Changing a nanobody against a DUF3168 domain-containing protein

The target was a DUF3168 domain-containing protein, with this sequence: MKSDGAIKTDVYRYINESGFMNNVNGKLSKTMRPHNSHKEDVVISILANEGTQLQTAIINVNIYIQDQDVDGQFEENTIRVDEICKLAWNLLETFRTSEYAAHAIEQRVYATSTGEHVINNQVEYKLIND

The starting nanobody, numbered sequentially along its chain, was: QVQLQESGGGLVQAGGSLRLSCAASGSTLSKYVVGWYRQAPGKEREQVAGIGLFGNTKYADSVKGRFTISRDNDTVYLQMNSLKPEDTAVYYCAAHLFMPSRGRGVIAYWGQGTQVTVSS

Predicted starting complex, target first:
């Protein structure tokens, strides 16, 4: 049985040890993005944790990309978003240890009200007990 | 297959400088995310610097302002200035390859390490 916190720690360690964070200028967090951050933060959260045997969870890995300032108007930085989308998918598509297996099931990009776009990666995490 | 070799370690007095190099055999490091790591006796290995695929650099707080990571096509460097005795450690480079569209995670290659000793 693993808690939400333990599952987020597993994913945190994977991302941190992969070197992925060297491609962005923000922080990796298991809880909340730094207050009023304008950096390319990566946030891990639990969308669902199945309660029957606590063997499967759906995790969000959200990456924030600042919109471009083009002559005083902010718009999506499509080149940067595409670069990071591809790397994030390569990182998250499938990964495992002796304790768990995980794989990305969906990646979406959406605008925020704060002048950013979020790359949302949904990851299925399965605990391996055998 | 990639084999990494660190060089440039040695003995230096406090306040001095060293430049470490990390090179790959038969390849370039331009497609890799590269980090410099160190391990002092009795301590866990820690990352001191990293350089991403898009030129982003990151540093541990303990070395920020003193160390500079850089890359040319073939080689990644760590310029270490204002060295302190607490910087004494074995320094490793590691290169991470992100595989596009292959259903694989990240492939990591590590060097054998180079000793840095800073005397007071």
């Amino acid at each position: 049985m693993k808690s939400d916190g333990a599952i987020k720690t597993d994913v945190y360690r994977y991302i941190n040890e992969s070197g992925f964070m060297n491609n962005v200028n923000g922080k990796l967090s298991k809880t909340m993005r730094p207050h009023n951050s304008h950096k390319e933060d990566v946030v891990i959260s639990i969308l669902a944790n199945e309660g029957t045997q606590l063997q499967t969870a759906i995790i969000n890995v959200n990456i924030y990309i600042q919109d471009q300032d083009v002559d005083g108007q902010f718009e999506e930085n499509t080149i940067r978003v595409d670069e990071i989308c591809k790397l994030a998918w390569n990182l998250l598509e499938t990964f495992r240890t002796s304790e768990y297996a995980a794989h990305a099931i969906e990646q979406r990009v959406y605008a925020t009200s704060t002048g950013e776009h979020v790359i949302n990666n949904q990851v299925e995490y399965k605990l391996i007990n055998d | 297959q990639v084999q990494l070799q660190e060089s440039g370690g040695g003995l230096v007095q406090a306040g001095g400088s060293l430049r470490l190099s990390c090179a790959a055999s038969g390849s370039t490091l331009s497609k890799y995310v590269v980090g410099w790591y160190r391990q002092a006796p009795g301590k866990e290995r820690e990352q001191v610097a990293g350089i991403g695929l898009f030129g982003n650099t990151k540093y541990a707080d303990s070395v920020k302002g003193r160390f500079t990571i850089s890359r040319d096509n073939d080689t990644v460097y760590l310029q270490m200035n204002s060295l302190k005795p607490e910087d004494t450690a074995v320094y490793y480079c590691a290169a991470h390859l992100f595989m596009p569209s292959r259903g694989r995670g990240v492939i990591a290659y590590w060097g054998q390490g180079t000793q840095v000793t800073v005397s007071s």

The structures and binding changes that follow were computed by a model, and none was observed in an experiment.

We began with G52→Q, in the binder's CDR2, and this mutant was predicted to lose a great deal of affinity. G52 had made a backbone-to-backbone hydrogen bond with the target's N22. With glutamine, the model could not place the binder reliably. Such a close approach of backbones probably left no room for a side chain.

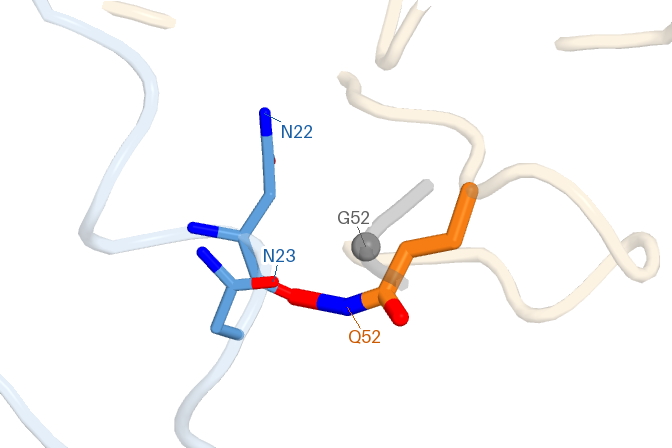
G52→Q near target N22 and N23, with the old side chain gray, the new one orange and target residues blue. Only one of the repeated predictions is pictured each time, with dashes for its possible hydrogen bonds; the text goes by what most predictions agree on, which may be fewer bonds.

In CDR3, R102→L with G103→D sharply reduced predicted binding. The original residues had only grazed the target's E93 and T94, respectively, yet the mutant had no dependable pose. Replacing a positive charge and adding a negative one near a glutamate may have hurt, but the changes were not tested separately.

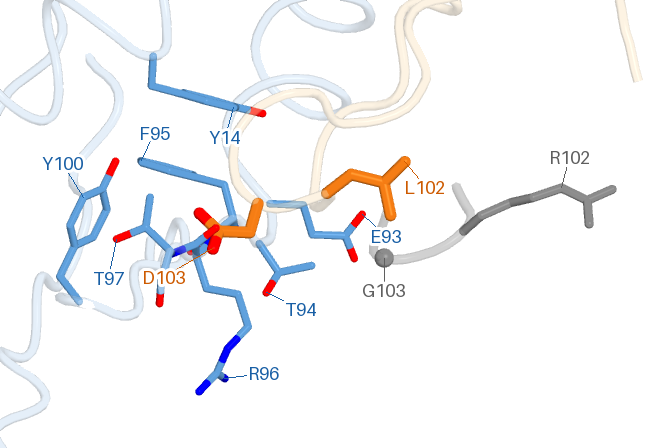
R102→L and G103→D laid onto the earlier pose, near target E93, T94 and F95.

The H96→Q mutant, also in CDR3, bound much more weakly in the model. The histidine had hydrogen-bonded to the backbone of target E17 and rested against S18. Glutamine can hydrogen-bond too, but no convincing complex formed, so perhaps the flat ring was what mattered.

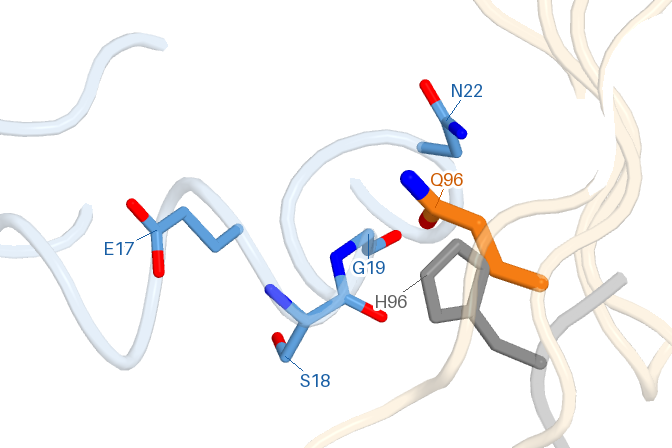
H96→Q near target E17, S18 and G19.

We compared F54→N plus K58→W, both in CDR2, with the incumbent, still our starting design, and predicted binding was inferior. F54 had lain against the target's E83, I84 and L87, while K58 had hydrogen-bonded to the backbone of M21, V24 and G26. The binder now sat differently: its N54 made hydrogen bonds to target M21, N22 and V24, and its W58 leaned on N22. Those new bonds apparently did not repay the loss of the original arrangement.

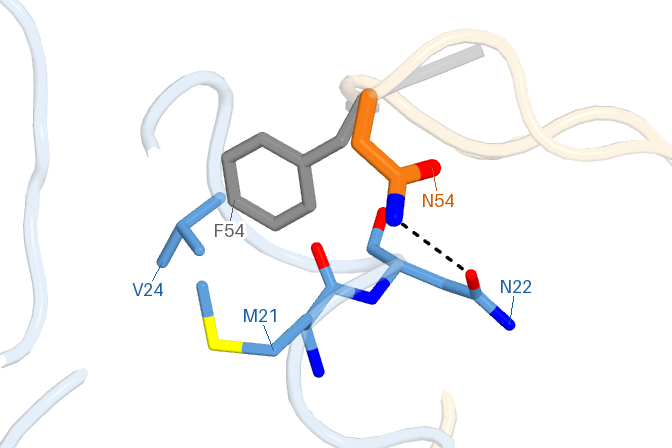
F54→N near target M21, N22 and V24, with the old binder laid onto the new pose.

Next came F54→M with P100→I, and the computed outcome was a steep decline. The binder's P100, in CDR3, had only brushed target N90, whereas F54 had covered the helical patch around L87. The mutant found no reliable pose. A flexible methionine may have been a poor substitute for a ring, though the isoleucine could also have been responsible.

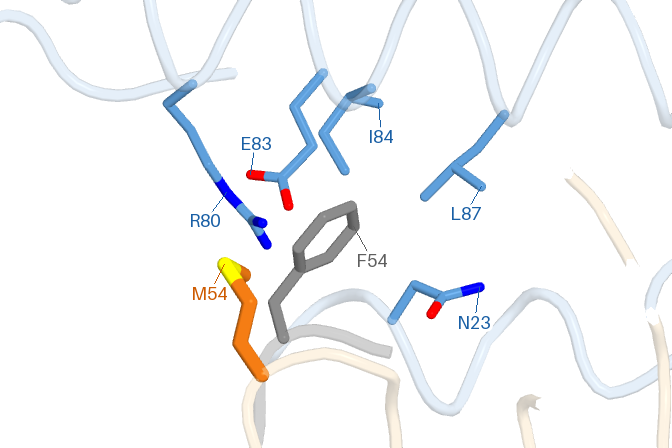
F54→M near target E83, I84 and L87.

With I51→Y and G52→L in CDR2, modelled binding was greatly diminished. I51 had scarcely met target N22, and G52 had held its backbone. The model could not settle on a complex, which fitted crowding at position 52, although the tyrosine's share was unknown.

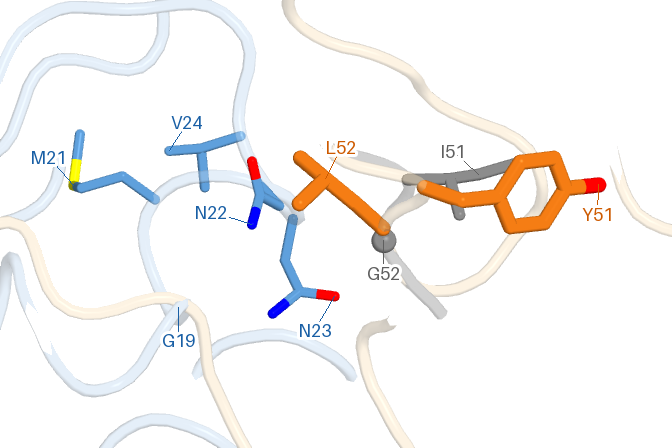
I51→Y and G52→L laid onto the earlier pose, near target M21, N22 and N23.

The G52→S mutant was expected to lose much of its affinity. Even this small side chain left no trustworthy pose in place of the backbone bond to target N22. I took that to mean the site needed glycine, for its size or for the backbone angles it allows.

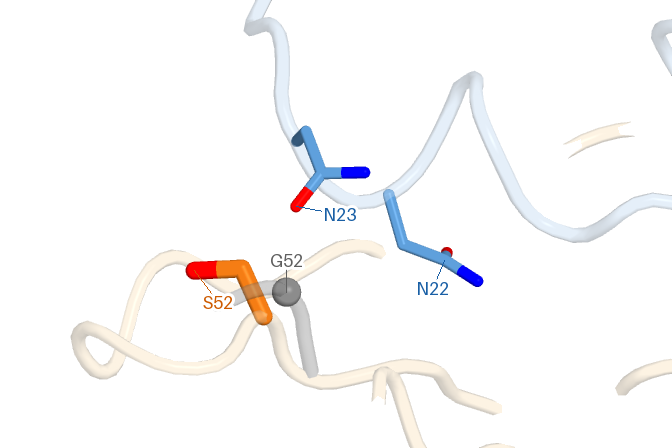
G52→S laid onto the earlier pose, near target N22 and N23.

Together, G50→T in CDR2 and V106→Y in CDR3 cut predicted binding severely. G50 had been just within reach of target N22, and V106 had sat against S18. Both changes added bulk, and either might have explained why the binder could no longer be placed with confidence.

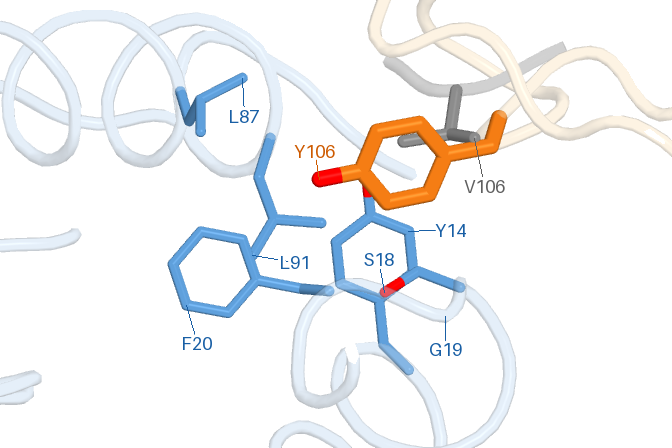
V106→Y near target Y14, S18 and L91.

The M99→N mutant, in CDR3, bound more strongly in the model. Asparagine skimmed the target's N90 just as methionine had, while the binder's V106 gained packing against target L91. The loop may have settled differently, but the contacts at position 99 did not explain the gain. This became the incumbent.

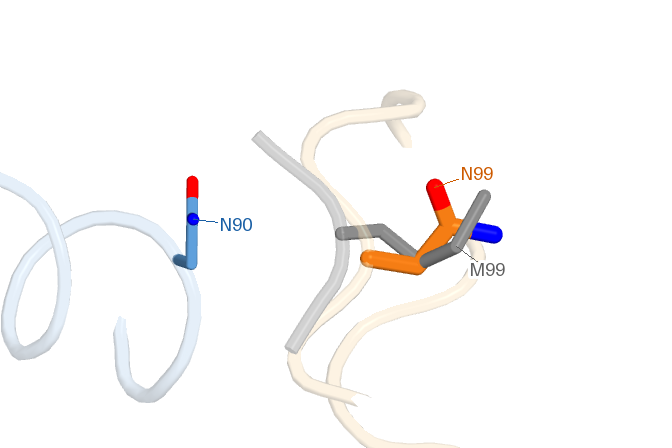
M99→N near target N90.

Against that incumbent, F98→L in CDR3 gave far inferior predicted binding. The phenylalanine had nestled against target S18, F20, L87 and L91, which leucine hardly reached. The binder's N99 drew closer to target N90, but F54 lost its packing on I84, V106 lost L91, and R102 lost a salt bridge to E93. This largely hydrophobic patch seemed to need the full reach of the ring.

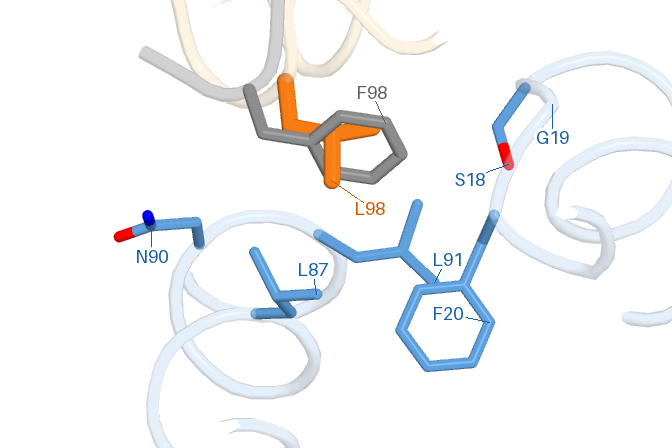
F98→L near target S18, F20, L87 and L91.

Then we had H96→Q with P100→L, and the result was a large fall in computed binding. No credible pose remained to replace the histidine's contacts with target E17 and S18, or the proline's faint ones with N90 and E93. Since H96→Q had done similar damage alone, we learned little about the leucine.

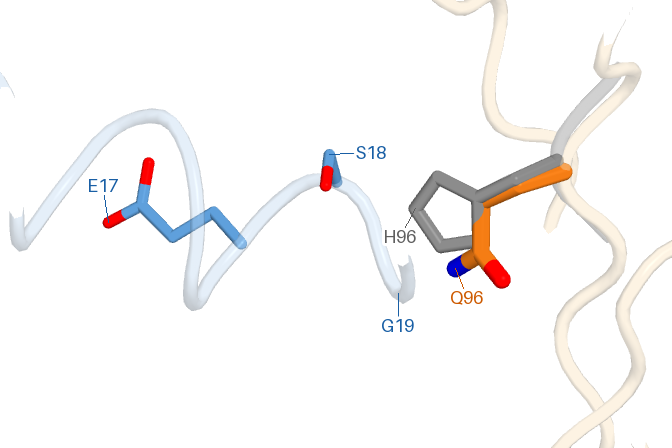
H96→Q near target E17, S18 and G19.

With F54→Y and P100→S, predicted binding was enhanced. In the incumbent, F54 lay against target N23, E83 and I84; the tyrosine lay against E83 and L87. Serine, like proline, only grazed target N90, and the salt bridge from binder R102 to target E93 disappeared. Keeping a ring while adding a hydroxyl may have suited this partly charged surface, or serine may have relaxed CDR3. Both changes were carried forward alongside N99.

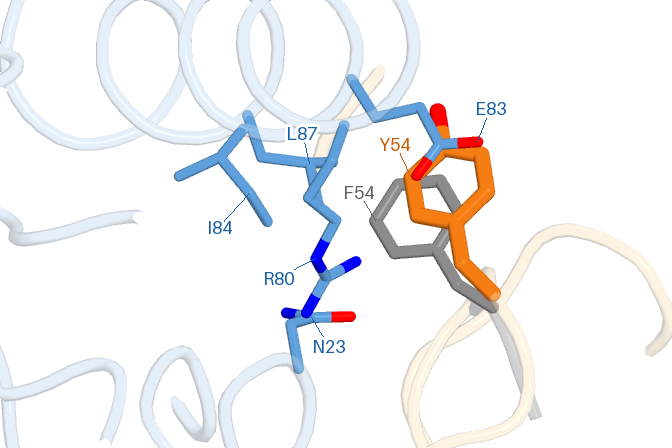
F54→Y near target N23, E83, I84 and L87.

The mutant combining G50→T and K58→W was predicted to give up a lot of affinity. G50 had lain at the edge of target N22, while K58 had run along M21 and N25 and bonded to the backbone of G26. Tryptophan cannot mimic lysine's slender reach and charged tip, but with threonine also present, I could not assign the loss of a reliable pose to either.

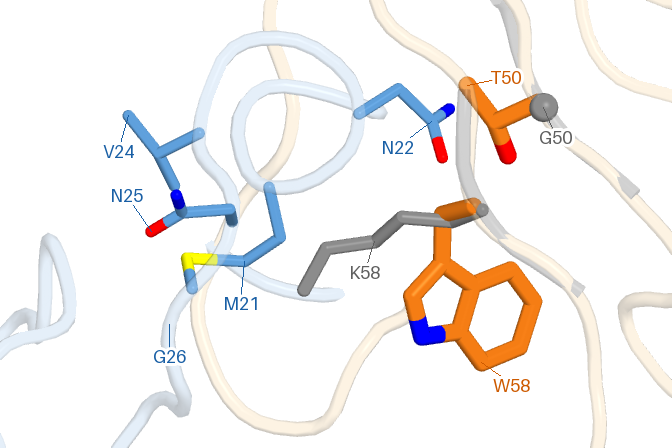
G50→T and K58→W laid onto the earlier pose, near target M21, N22, N25 and G26.

V33→L in CDR1, paired with G52→V, strongly reduced modelled binding. V33 had fitted against target G19 and N22, and G52 had bonded to the backbone of N22. The model found no persuasive complex. Losing that glycine was probably enough, so the leucine's effect stayed unresolved.

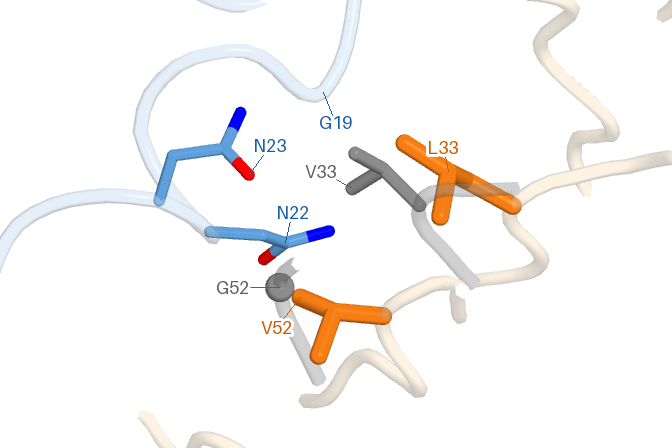
V33→L and G52→V near target G19, N22 and N23.

On its own, G50→T bound far more weakly in the calculation, again without a dependable pose. Glycine's contact with target N22 had been marginal, but a branched side chain plausibly crowded that residue or distorted CDR2. This change could have accounted for both earlier pairs containing it.

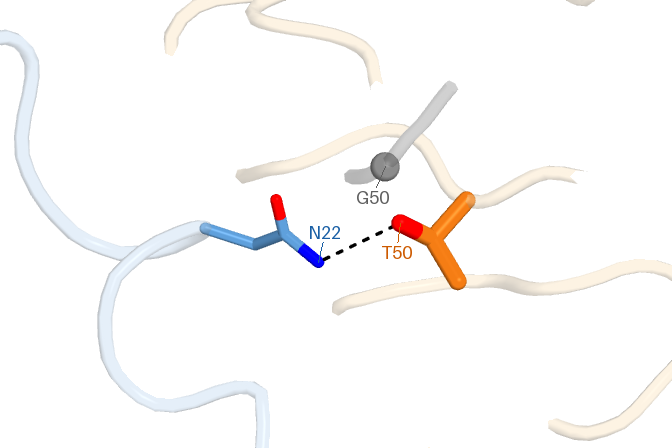
G50→T near target N22.

We set L53→V plus H96→F against the incumbent, and predicted binding was superior. In CDR2, valine kept leucine's backbone hydrogen bond to target N23 and its packing on L87. Phenylalanine stayed against target S18 but gave up the hydrogen bond to E17, and the binder's V106 lost contact with L91. That suggested a ring mattered more than a hydrogen bond at position 96, though neither change could claim the gain alone. Both joined the incumbent.

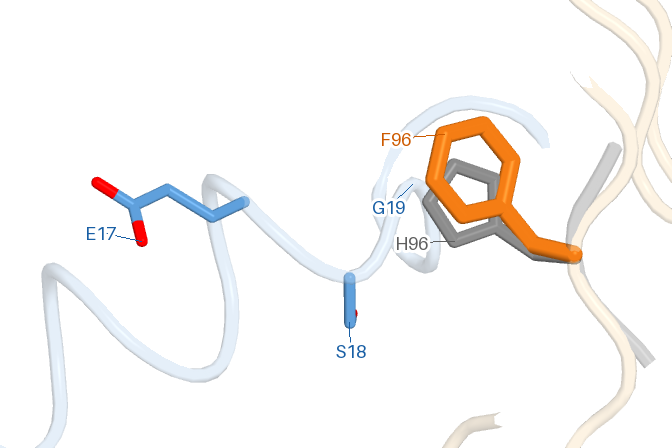
H96→F near target E17, S18 and G19.

The changes F96→R and F98→P brought a large decline in predicted binding. Both rings had rested on target S18, with F98 also reaching F20, L87, N90 and L91. Without them, the binder had no well-defined pose. Arginine added charge and proline constrained the backbone, and presumably neither could supply the lost aromatic surface.

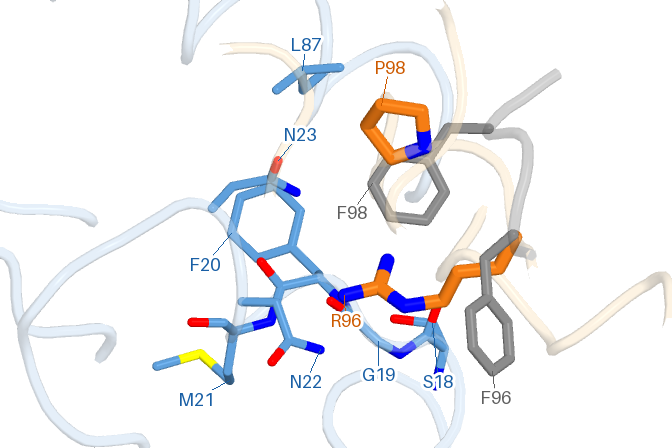
F96→R and F98→P laid onto the earlier pose, near target S18, F20 and L87.

The best design overall therefore carried L53→V, F54→Y, H96→F, M99→N and P100→S. It had a confidently modelled interface and was predicted to bind far better than the start. Its sequence was: QVQLQESGGGLVQAGGSLRLSCAASGSTLSKYVVGWYRQAPGKEREQVAGIGVYGNTKYADSVKGRFTISRDNDTVYLQMNSLKPEDTAVYYCAAFLFNSSRGRGVIAYWGQGTQVTVSS

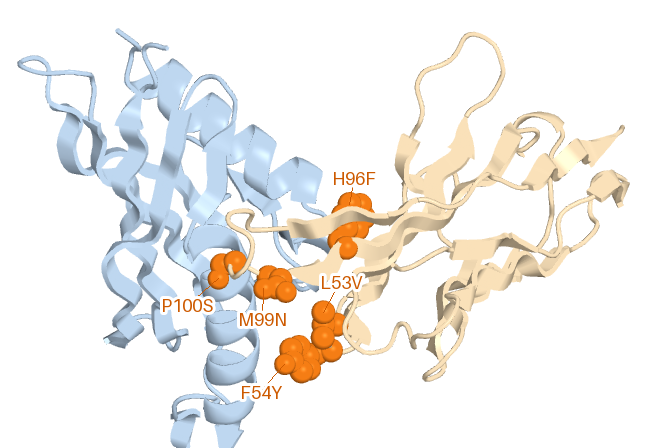
The final complex, with the target pale blue, the binder pale orange and the side chains that differ from the start as orange spheres.

So what did this target want? Around its N22, the predictions favored a close fit, with glycine at binder positions 50 and 52. The binder's V33 packed there, Q47 and the V53 backbone supplied hydrogen bonds, and N56 and K58 bonded to the neighboring target backbone, although none of these was tested alone.

Across the target's S18, F20 and helical face from E83 to L91, the predictions favored aromatic rings: phenylalanine at binder position 98 most clearly, with phenylalanine at 96 and tyrosine at 54. At the edge, they favored small polar residues at 99 and 100; in the final model, binder S100 hydrogen-bonded to target E93, and the G105 backbone to that of T94. The things to avoid, on these predictions, were side chains at 50 or 52, a non-aromatic residue at 96 or 98 and, less certainly, losing the ring at 54, the lysine at 58 or the R102 and G103 pair.